The target is an N-acetyltransferase domain-containing protein from Secundilactobacillus.

Target sequence: MEGVKLIIRNDQLTEADYNQIADIWLADNLKSHQFIEASYWQEHLETAVAAFPKANLYVEKTDGQVRGFLGMTGDAIEGLFVAQTDQRQGVGQALMEAAKAEHDVLTLQVYWKNHAALKFYLAQEFKVDDDHVEEATKQAVYDMVWRKNKDNLHGFDA

Starting minibinder sequence: MSFEKLRELFSPEELTELLREVFDRFYERRGLSFSLDEPLTPEEDEELDDFREDFFEYVYEKRR

Predicted complex (target, then binder):
């Protein structure tokens, strides 16, 4: 099966798309972050939903269904989320490639115990830059960075 | 072992490779593929956390 992945942006999203994005955000956090109480994610859903239209979104949509999205603020990836039914379709890879095409540097934070995400970002050539403990959850968090043109760090000093 | 201690002896690039090696060794040891389609059980997650701590302590002591 060969398909063209359609990456759309904020100005192409309907209210129904934002509802699907909210559903994916919650379901993925609950599944991927079982080491954190479910109430944490439920309590933060409203804040996340309010932030979606303000963030820079990359959204993969097929046949009227949102398959995944990547949300950014500046160079920082706030989150990358893929619907369970589509994980074998390369949705996460396509979203990451879209972000990499428009940025020279990407940063993110990932919970140490989110092994699947950490493994994915390592495969995407992100490198660990630092760590900290998130006070609200008491969880170890890695700060990761990706740089386009990895053999020339001088581009980031300027 | 905290990342703060590891940074005293290892560059960010080295720490990245150590993390890759933790995953590679753990999955290979258990016959797991690198497919991200099969989540670890809660027990396997705990064992991975334990393996990581042991691995980082080992490499820290060898370099120190």
């Amino acid at each position: 099966m060969e398909g063209v992945k359609l990456i759309i942006r904020n100005d192409q999203l309907t209210e129904a798309d934002y509802n699907q994005i909210a559903d994916i955000w919650l379901a993925d956090n609950l599944k991927s972050h079982q080491f954190i109480e479910a109430s944490y994610w439920q309590e933060h859903l409203e804040t996340a939903v309010a932030a979606f239209p303000k963030a820079n979104l990359y959204v993969e949509k097929t046949d009227g269904q949102v398959r995944g999205f990547l949300g950014m603020t500046g160079d920082a990836i706030e989150g990358l989320f893929v619907a369970q039914t589509d994980q074998r379709q390369g949705v996460g890879q396509a979203l990451m490639e879209a972000a990499k095409a428009e940025h020279d540097v990407l940063t993110l934070q990932v919970y140490w115990k989110n092994h699947a995400a950490l493994k994915f970002y390592l495969a995407q050539e992100f490198k660990v830059d630092d760590d900290h403990v998130e006070e609200a959850t008491k969880q170890a968090v890695y700060d990761m960075v990706w740089r386009k043109n990895k053999d020339n760090l001088h581009g980031f000093d300027a | 072992m905290s990342f703060e201690k590891l940074r005293e002896l290892f560059s960010p690039e080295e720490l990245t490779e150590l993390l890759r090696e933790v995953f590679d060794r753990f999955y290979e040891r258990r016959g797991l593929s690198f497919s991200l389609d099969e989540p670890l059980t809660p027990e396997e997650d705990e064992e991975l956390d334990d393996f990581r701590e042991d691995f980082f302590e080992y490499v820290y002591e060898k370099r120190r």

All structures and binding changes here are computational predictions, unconfirmed by measurement.

## Design 1: Phe23 and Phe34

What happens with F23Q in the binder's second helix and F34M in the following loop?

Result: The pair is expected to enhance affinity and becomes the parent sequence. Phe23 lay against target His115, Leu118 and Leu122, whereas Gln23 hydrogen-bonds to the His115 backbone and rests against Lys119. Met34 replaces Phe34's packing against target Lys119 with a backbone hydrogen bond. This partly charged helix may suit flexible, hydrogen-bonding partners, though neither edit is tested alone.

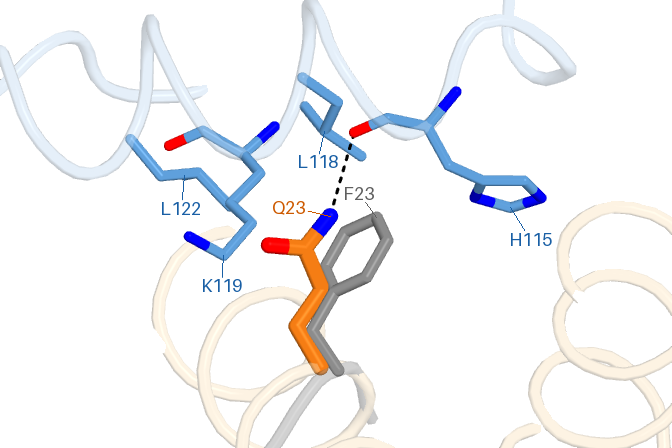
F23Q near target His115, Leu118, Lys119 and Leu122, with the old side chain gray, the new one orange and target residues blue. These views use one predicted model apiece and draw its polar contacts as dashes; the description keeps to bonds found in a majority of the models.

## Design 2: Leu19, Asp37 and Arg52

How does the binder take L19F in helix 2, D37N in the loop and R52K in helix 3?

Result: Affinity is expected to fall sharply, so the parent sequence stays. Phe19 adds target Val128 to Leu19's contact with Tyr142, and residue 37 moves from target Arg88 to Lys31. Arg52 lay against target Trp112 and hydrogen-bonded to its backbone, while Lys52 keeps only a bond to Tyr142. The whole binder shifts, making blame hard to assign.

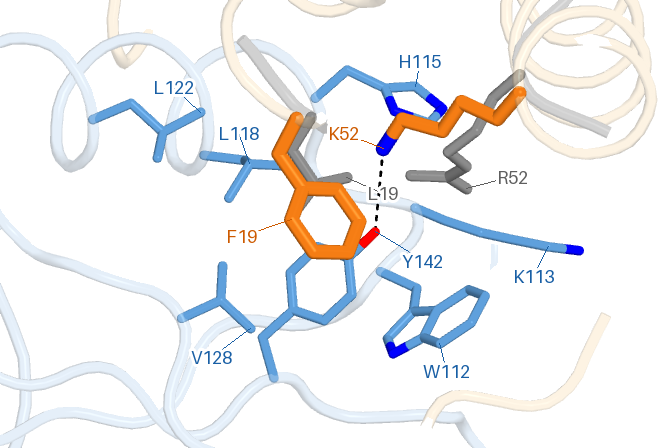
R52K and L19F with target residues including Trp112, Val128 and Tyr142.

## Design 3: Asp45, Leu48 and Phe51

What do D45N, L48M and F51E do in helix 3?

Result: This design is expected to be a stronger binder, and all three edits carry forward. Residues 45 and 48 still lie against target His115, and residue 51 has no lasting target contact either way. The visible gains are elsewhere: binder Gln23 hydrogen-bonds to His115 and reaches Leu118, and binder Asp24 forms a salt bridge with target Lys119, although Met34 loses its bond there. The benefit may be indirect.

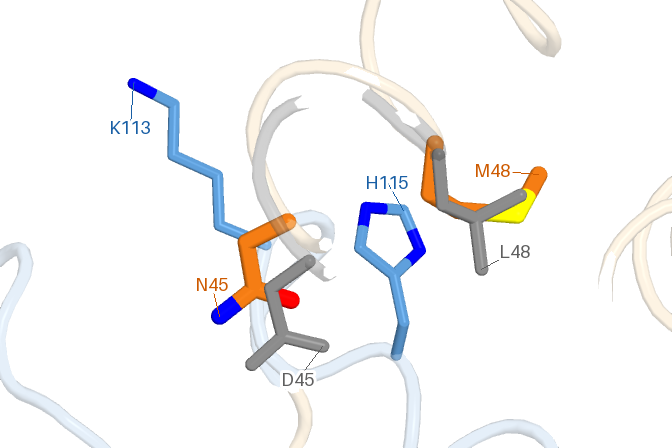
D45N and L48M beside target Lys113 and His115.

## Design 4: Leu36, Glu38 and Arg52

Where do the loop edits L36I and E38D lead, together with R52H?

Result: The set is computed to be strongly unfavorable and is dropped. Leu36 sat among target Leu80, Val82, Ala117 and Phe120, and the differently branched Ile36 misses Val82. Asp38 keeps the salt bridge to target Arg88. His52 still touches target Trp112 but, like Lys52, loses the backbone bond, which may require arginine's reach.

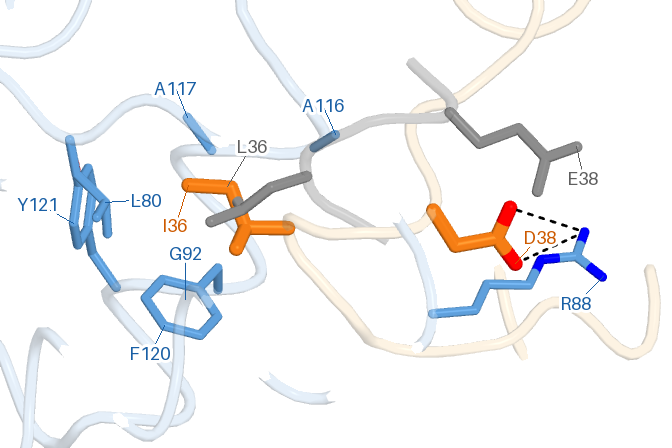
L36I and E38D with target residues including Leu80, Arg88, Ala117 and Phe120.

## Design 5: Arg7 and Asp37

What comes of R7Q in helix 1 with D37E in the loop?

Result: The edits are computed to be favorable, giving a new parent sequence. Arg7's salt bridges to target Asp130 and Asp131 give way to a Gln7 hydrogen bond with Asp130. The longer Glu37 keeps target Val82 and also reaches Thr85, while binder Gln23 regains its bond to the His115 backbone. Exposed salt bridges compete with water, so giving them up may cost little.

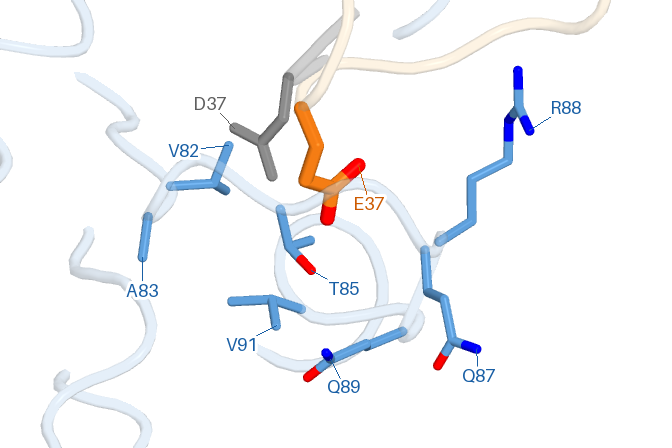
D37E near target Val82, Thr85 and Arg88.

## Design 6: Gln23 and Tyr27

How does helix 2 respond to Q23V and Y27F?

Result: The pair is expected to reduce affinity and is not kept. Gln23 hydrogen-bonded to target His115 and to the backbones of His115 and Lys119; valine's side chain cannot, and merely touches Lys119. Phe27 extends Tyr27's contact with Lys119 to His115 and Ala116, apparently without compensating.

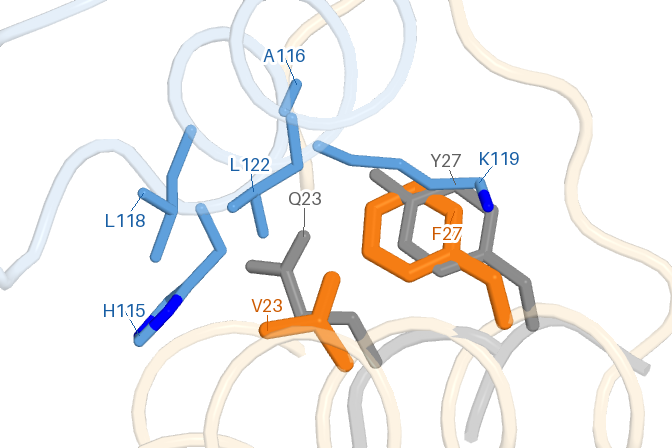
Q23V and Y27F facing target His115, Ala116, Leu118 and Lys119.

## Design 7: Glu4 and Tyr27

What if Y27F comes with E4S in helix 1?

Result: A weaker binder is expected, and the parent sequence stands. Residue 4 makes no lasting target contact in either form. Phe27 keeps target Lys119 and adds Ala116, but nearby binder Gln23 loses its bonds to the target backbone. Removing the tyrosine hydroxyl may unsettle this polar patch.

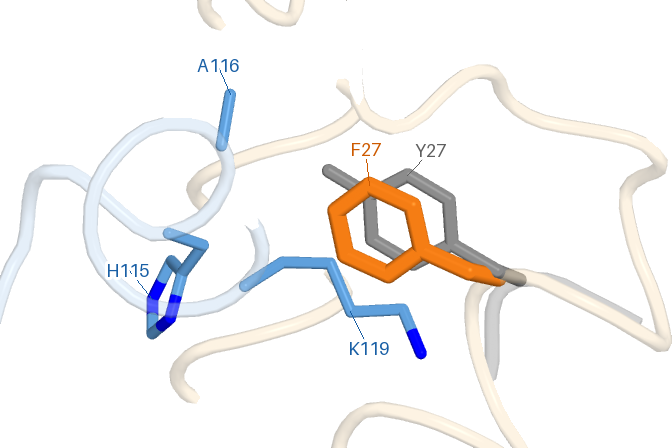
Y27F beside target His115, Ala116 and Lys119.

## Design 8: Ser2 and Arg20

What is the effect of S2T near the N-terminus and R20K in helix 2?

Result: Affinity is expected to stay about the same, so the parent sequence is retained. Residue 2 stays clear of the target. Lys20 leans against target Leu122 instead of bonding to its backbone as Arg20 did, suggesting that this bond is dispensable.

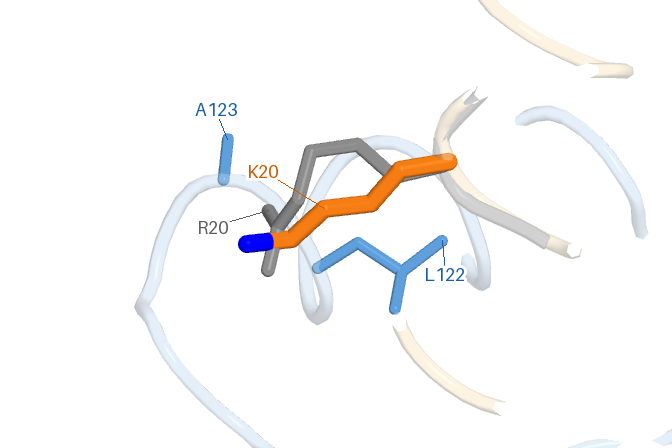
R20K next to target Leu122 and Ala123.

## Design 9: Pro12, Ser35 and Glu38

How do P12A in helix 2 and the loop edits S35D and E38A fare?

Result: Together they are computed to be unfavorable and are set aside. Residues 12 and 38 only graze the target before and after, and Asp35 meets target Arg88 as Ser35 did, without forming a salt bridge. Binder Met34, Leu36 and Glu37 lose target Phe120, Val82 and Thr85 respectively, so the loop may sit less snugly.

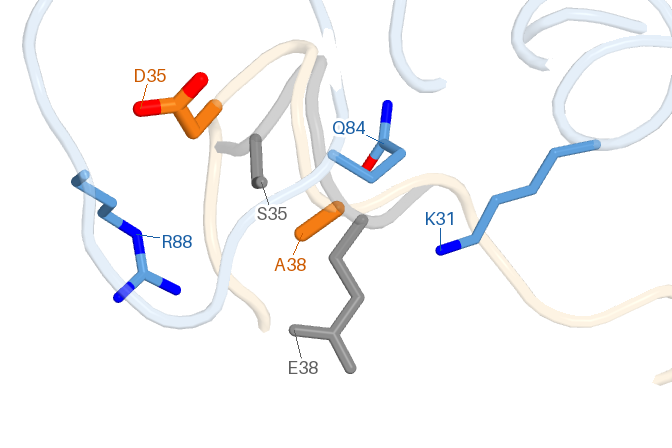
E38A and S35D near target Lys31, Gln84 and Arg88.

## Design 10: Tyr27, Glu38 and Lys62

What follows from combining Y27F and E38A with K62L, late in helix 3?

Result: This is expected to be a much weaker binder, and the parent sequence remains. Phe27 still meets target Lys119, residue 38 stays marginal and residue 62 stays off the target. Binder Gln23 again loses its backbone bonds, and Glu37 loses target Thr85. The contacts do not explain why the drop is so large.

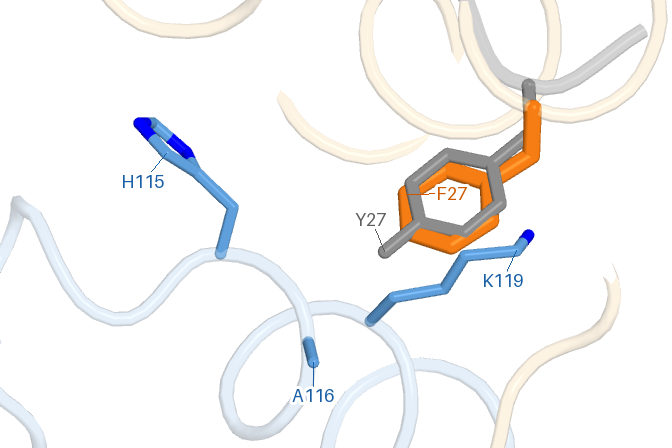
Y27F with target His115, Ala116 and Lys119.

## Design 11: Ser2 and Tyr27

How does Y27F do alongside S2T?

Result: Reduced affinity is expected, so neither edit is adopted. Thr2 stays off the target and Phe27 keeps target Lys119, but binder Gln23 loses its bond to the His115 backbone and binder Leu40 leaves His115. Since S2T was part of a neutral design, Y27F is the likelier cause.

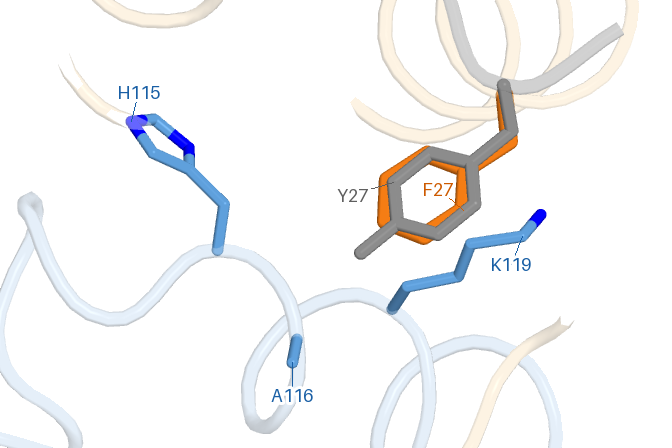
Y27F near target His115, Ala116 and Lys119.

## Design 12: Thr16 and Tyr27

What about pairing T16S with Y27F, both in helix 2?

Result: The combination is computed to be unfavorable and is discarded. Ser16, like Thr16, touches target Lys127 and hydrogen-bonds to the Val128 backbone, and Phe27 keeps Lys119. The contacts offer no explanation, but the recurring decline with Phe27 suggests that the tyrosine hydroxyl matters.

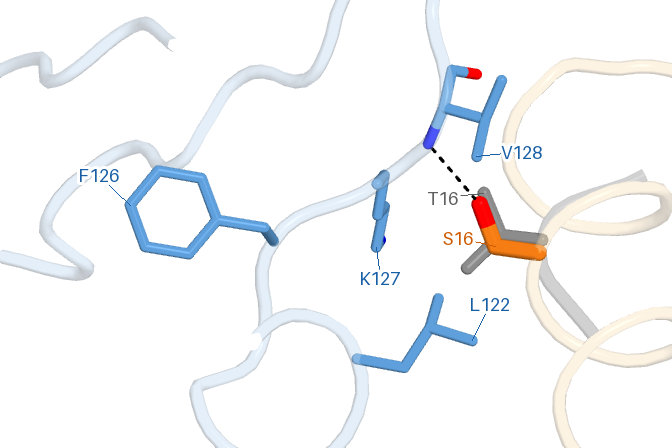
T16S beside target Leu122, Phe126, Lys127 and Val128.

## Design 13: Met34 and Glu38

How does the loop handle M34D and E38N?

Result: The edits are expected to reduce affinity, leaving the parent sequence in place. Met34 lay across target Lys119, Phe120 and Ala123, with a backbone hydrogen bond to Arg88. Asp34 keeps only Lys119, and Asn38 gives up a faint contact with target Lys31. A short, charged side chain probably suits the nonpolar Phe120 and Ala123 poorly.

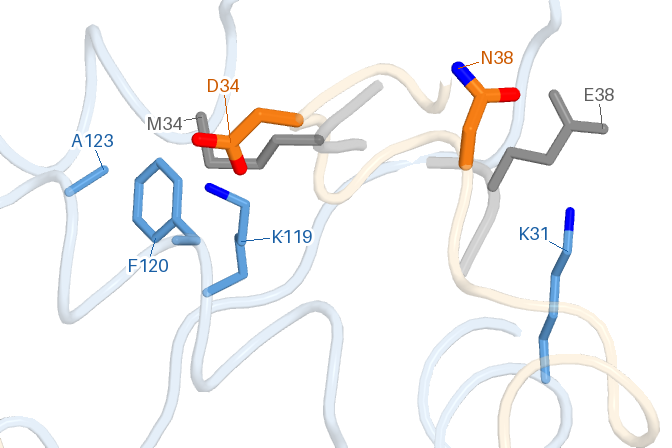
M34D and E38N with target Lys31, Lys119, Phe120 and Ala123.

## Design 14: Glu13 and Glu53

What do E13R in helix 2 and E53H in helix 3 bring?

Result: The design is expected to bind more weakly and is not carried forward. Glu13 brushed target Lys127 and Glu53 brushed Trp112, and neither replacement holds a contact. Arginine may be repelled by Lys127. Helix 1 also rearranges, with binder Phe3 leaving target Val128 and Asp130.

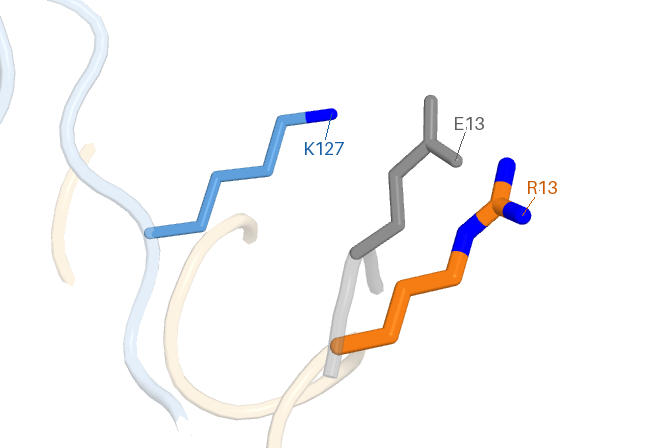
E13R near target Lys127.

## Design 15: Ser33 and Leu36

What happens when the loop carries S33E and L36Y?

Result: The pair is computed to be unfavorable, and the parent sequence holds. Glu33 turns a glancing contact with target Arg88 into a salt bridge. Tyr36 keeps Leu36's nonpolar partners and adds a hydrogen bond to the target Leu80 backbone, while binder Glu37 loses Thr85. These contacts do not account well for the decline; the larger ring may crowd the site.

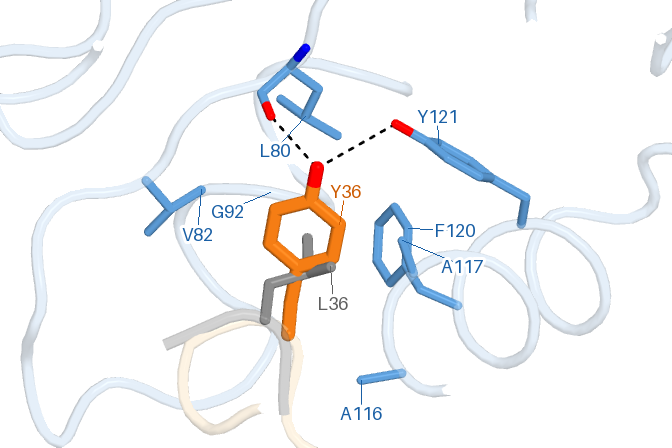
L36Y among target residues including Leu80, Val82, Ala117 and Phe120.

## Design 16: Gln7 and Met48

How do Q7H in helix 1 and M48S in helix 3 compare with the parent sequence?

Result: They are expected to reduce affinity greatly and are not kept. His7 bonds to the target Asp129 backbone in place of Gln7's bond to Asp130. Small Ser48 scarcely reaches target His115, which Met48 lay against, and binder Gln23, Leu36 and Glu37 each lose a contact. Uncovering His115 may loosen the wider interface.

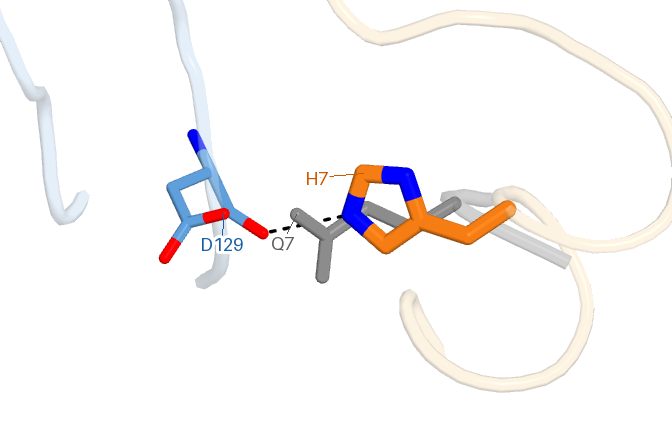
Q7H near target Asp129, with the old binder overlaid on the new pose.

## What this target wants

The best overall is design 5, carrying R7Q, F23Q, F34M, D37E, D45N, L48M and F51E. It is expected to be a far stronger binder than the start, and its interface is predicted with confidence.

Final sequence: MSFEKLQELFSPEELTELLREVQDRFYERRGLSMSLEEPLTPEENEEMDDEREDFFEYVYEKRR

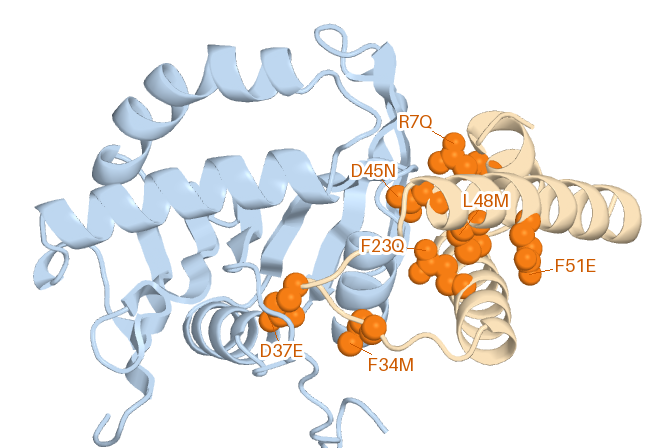
The final complex, with the target pale blue, the binder pale orange and side chains that differ from the start as orange spheres.

The predictions favor a polar face against target His115 and Lys119: glutamine at binder position 23 for hydrogen bonds, aspartate at 24 for a salt bridge and tyrosine at 27. Around His115 they also favor Asn45, Asp49 and a long nonpolar side chain at 48.

In the binder's loop, they favor Met34 and Leu36 against the nonpolar patch around target Phe120, with Glu37 reaching Val82 and Thr85. Binder Arg52 holds target Trp112, while Phe3 and Leu19 cover Val128 and Tyr142, Thr16 bonds to the Val128 backbone and Gln7 bonds to Asp130.

Although every edit was tested in combination, the predictions argue against Y27F, valine at 23, aspartate at 34, serine at 48, isoleucine or tyrosine at 36, and lysine or histidine at 52. An added salt bridge or hydrogen bond does not guarantee higher predicted affinity.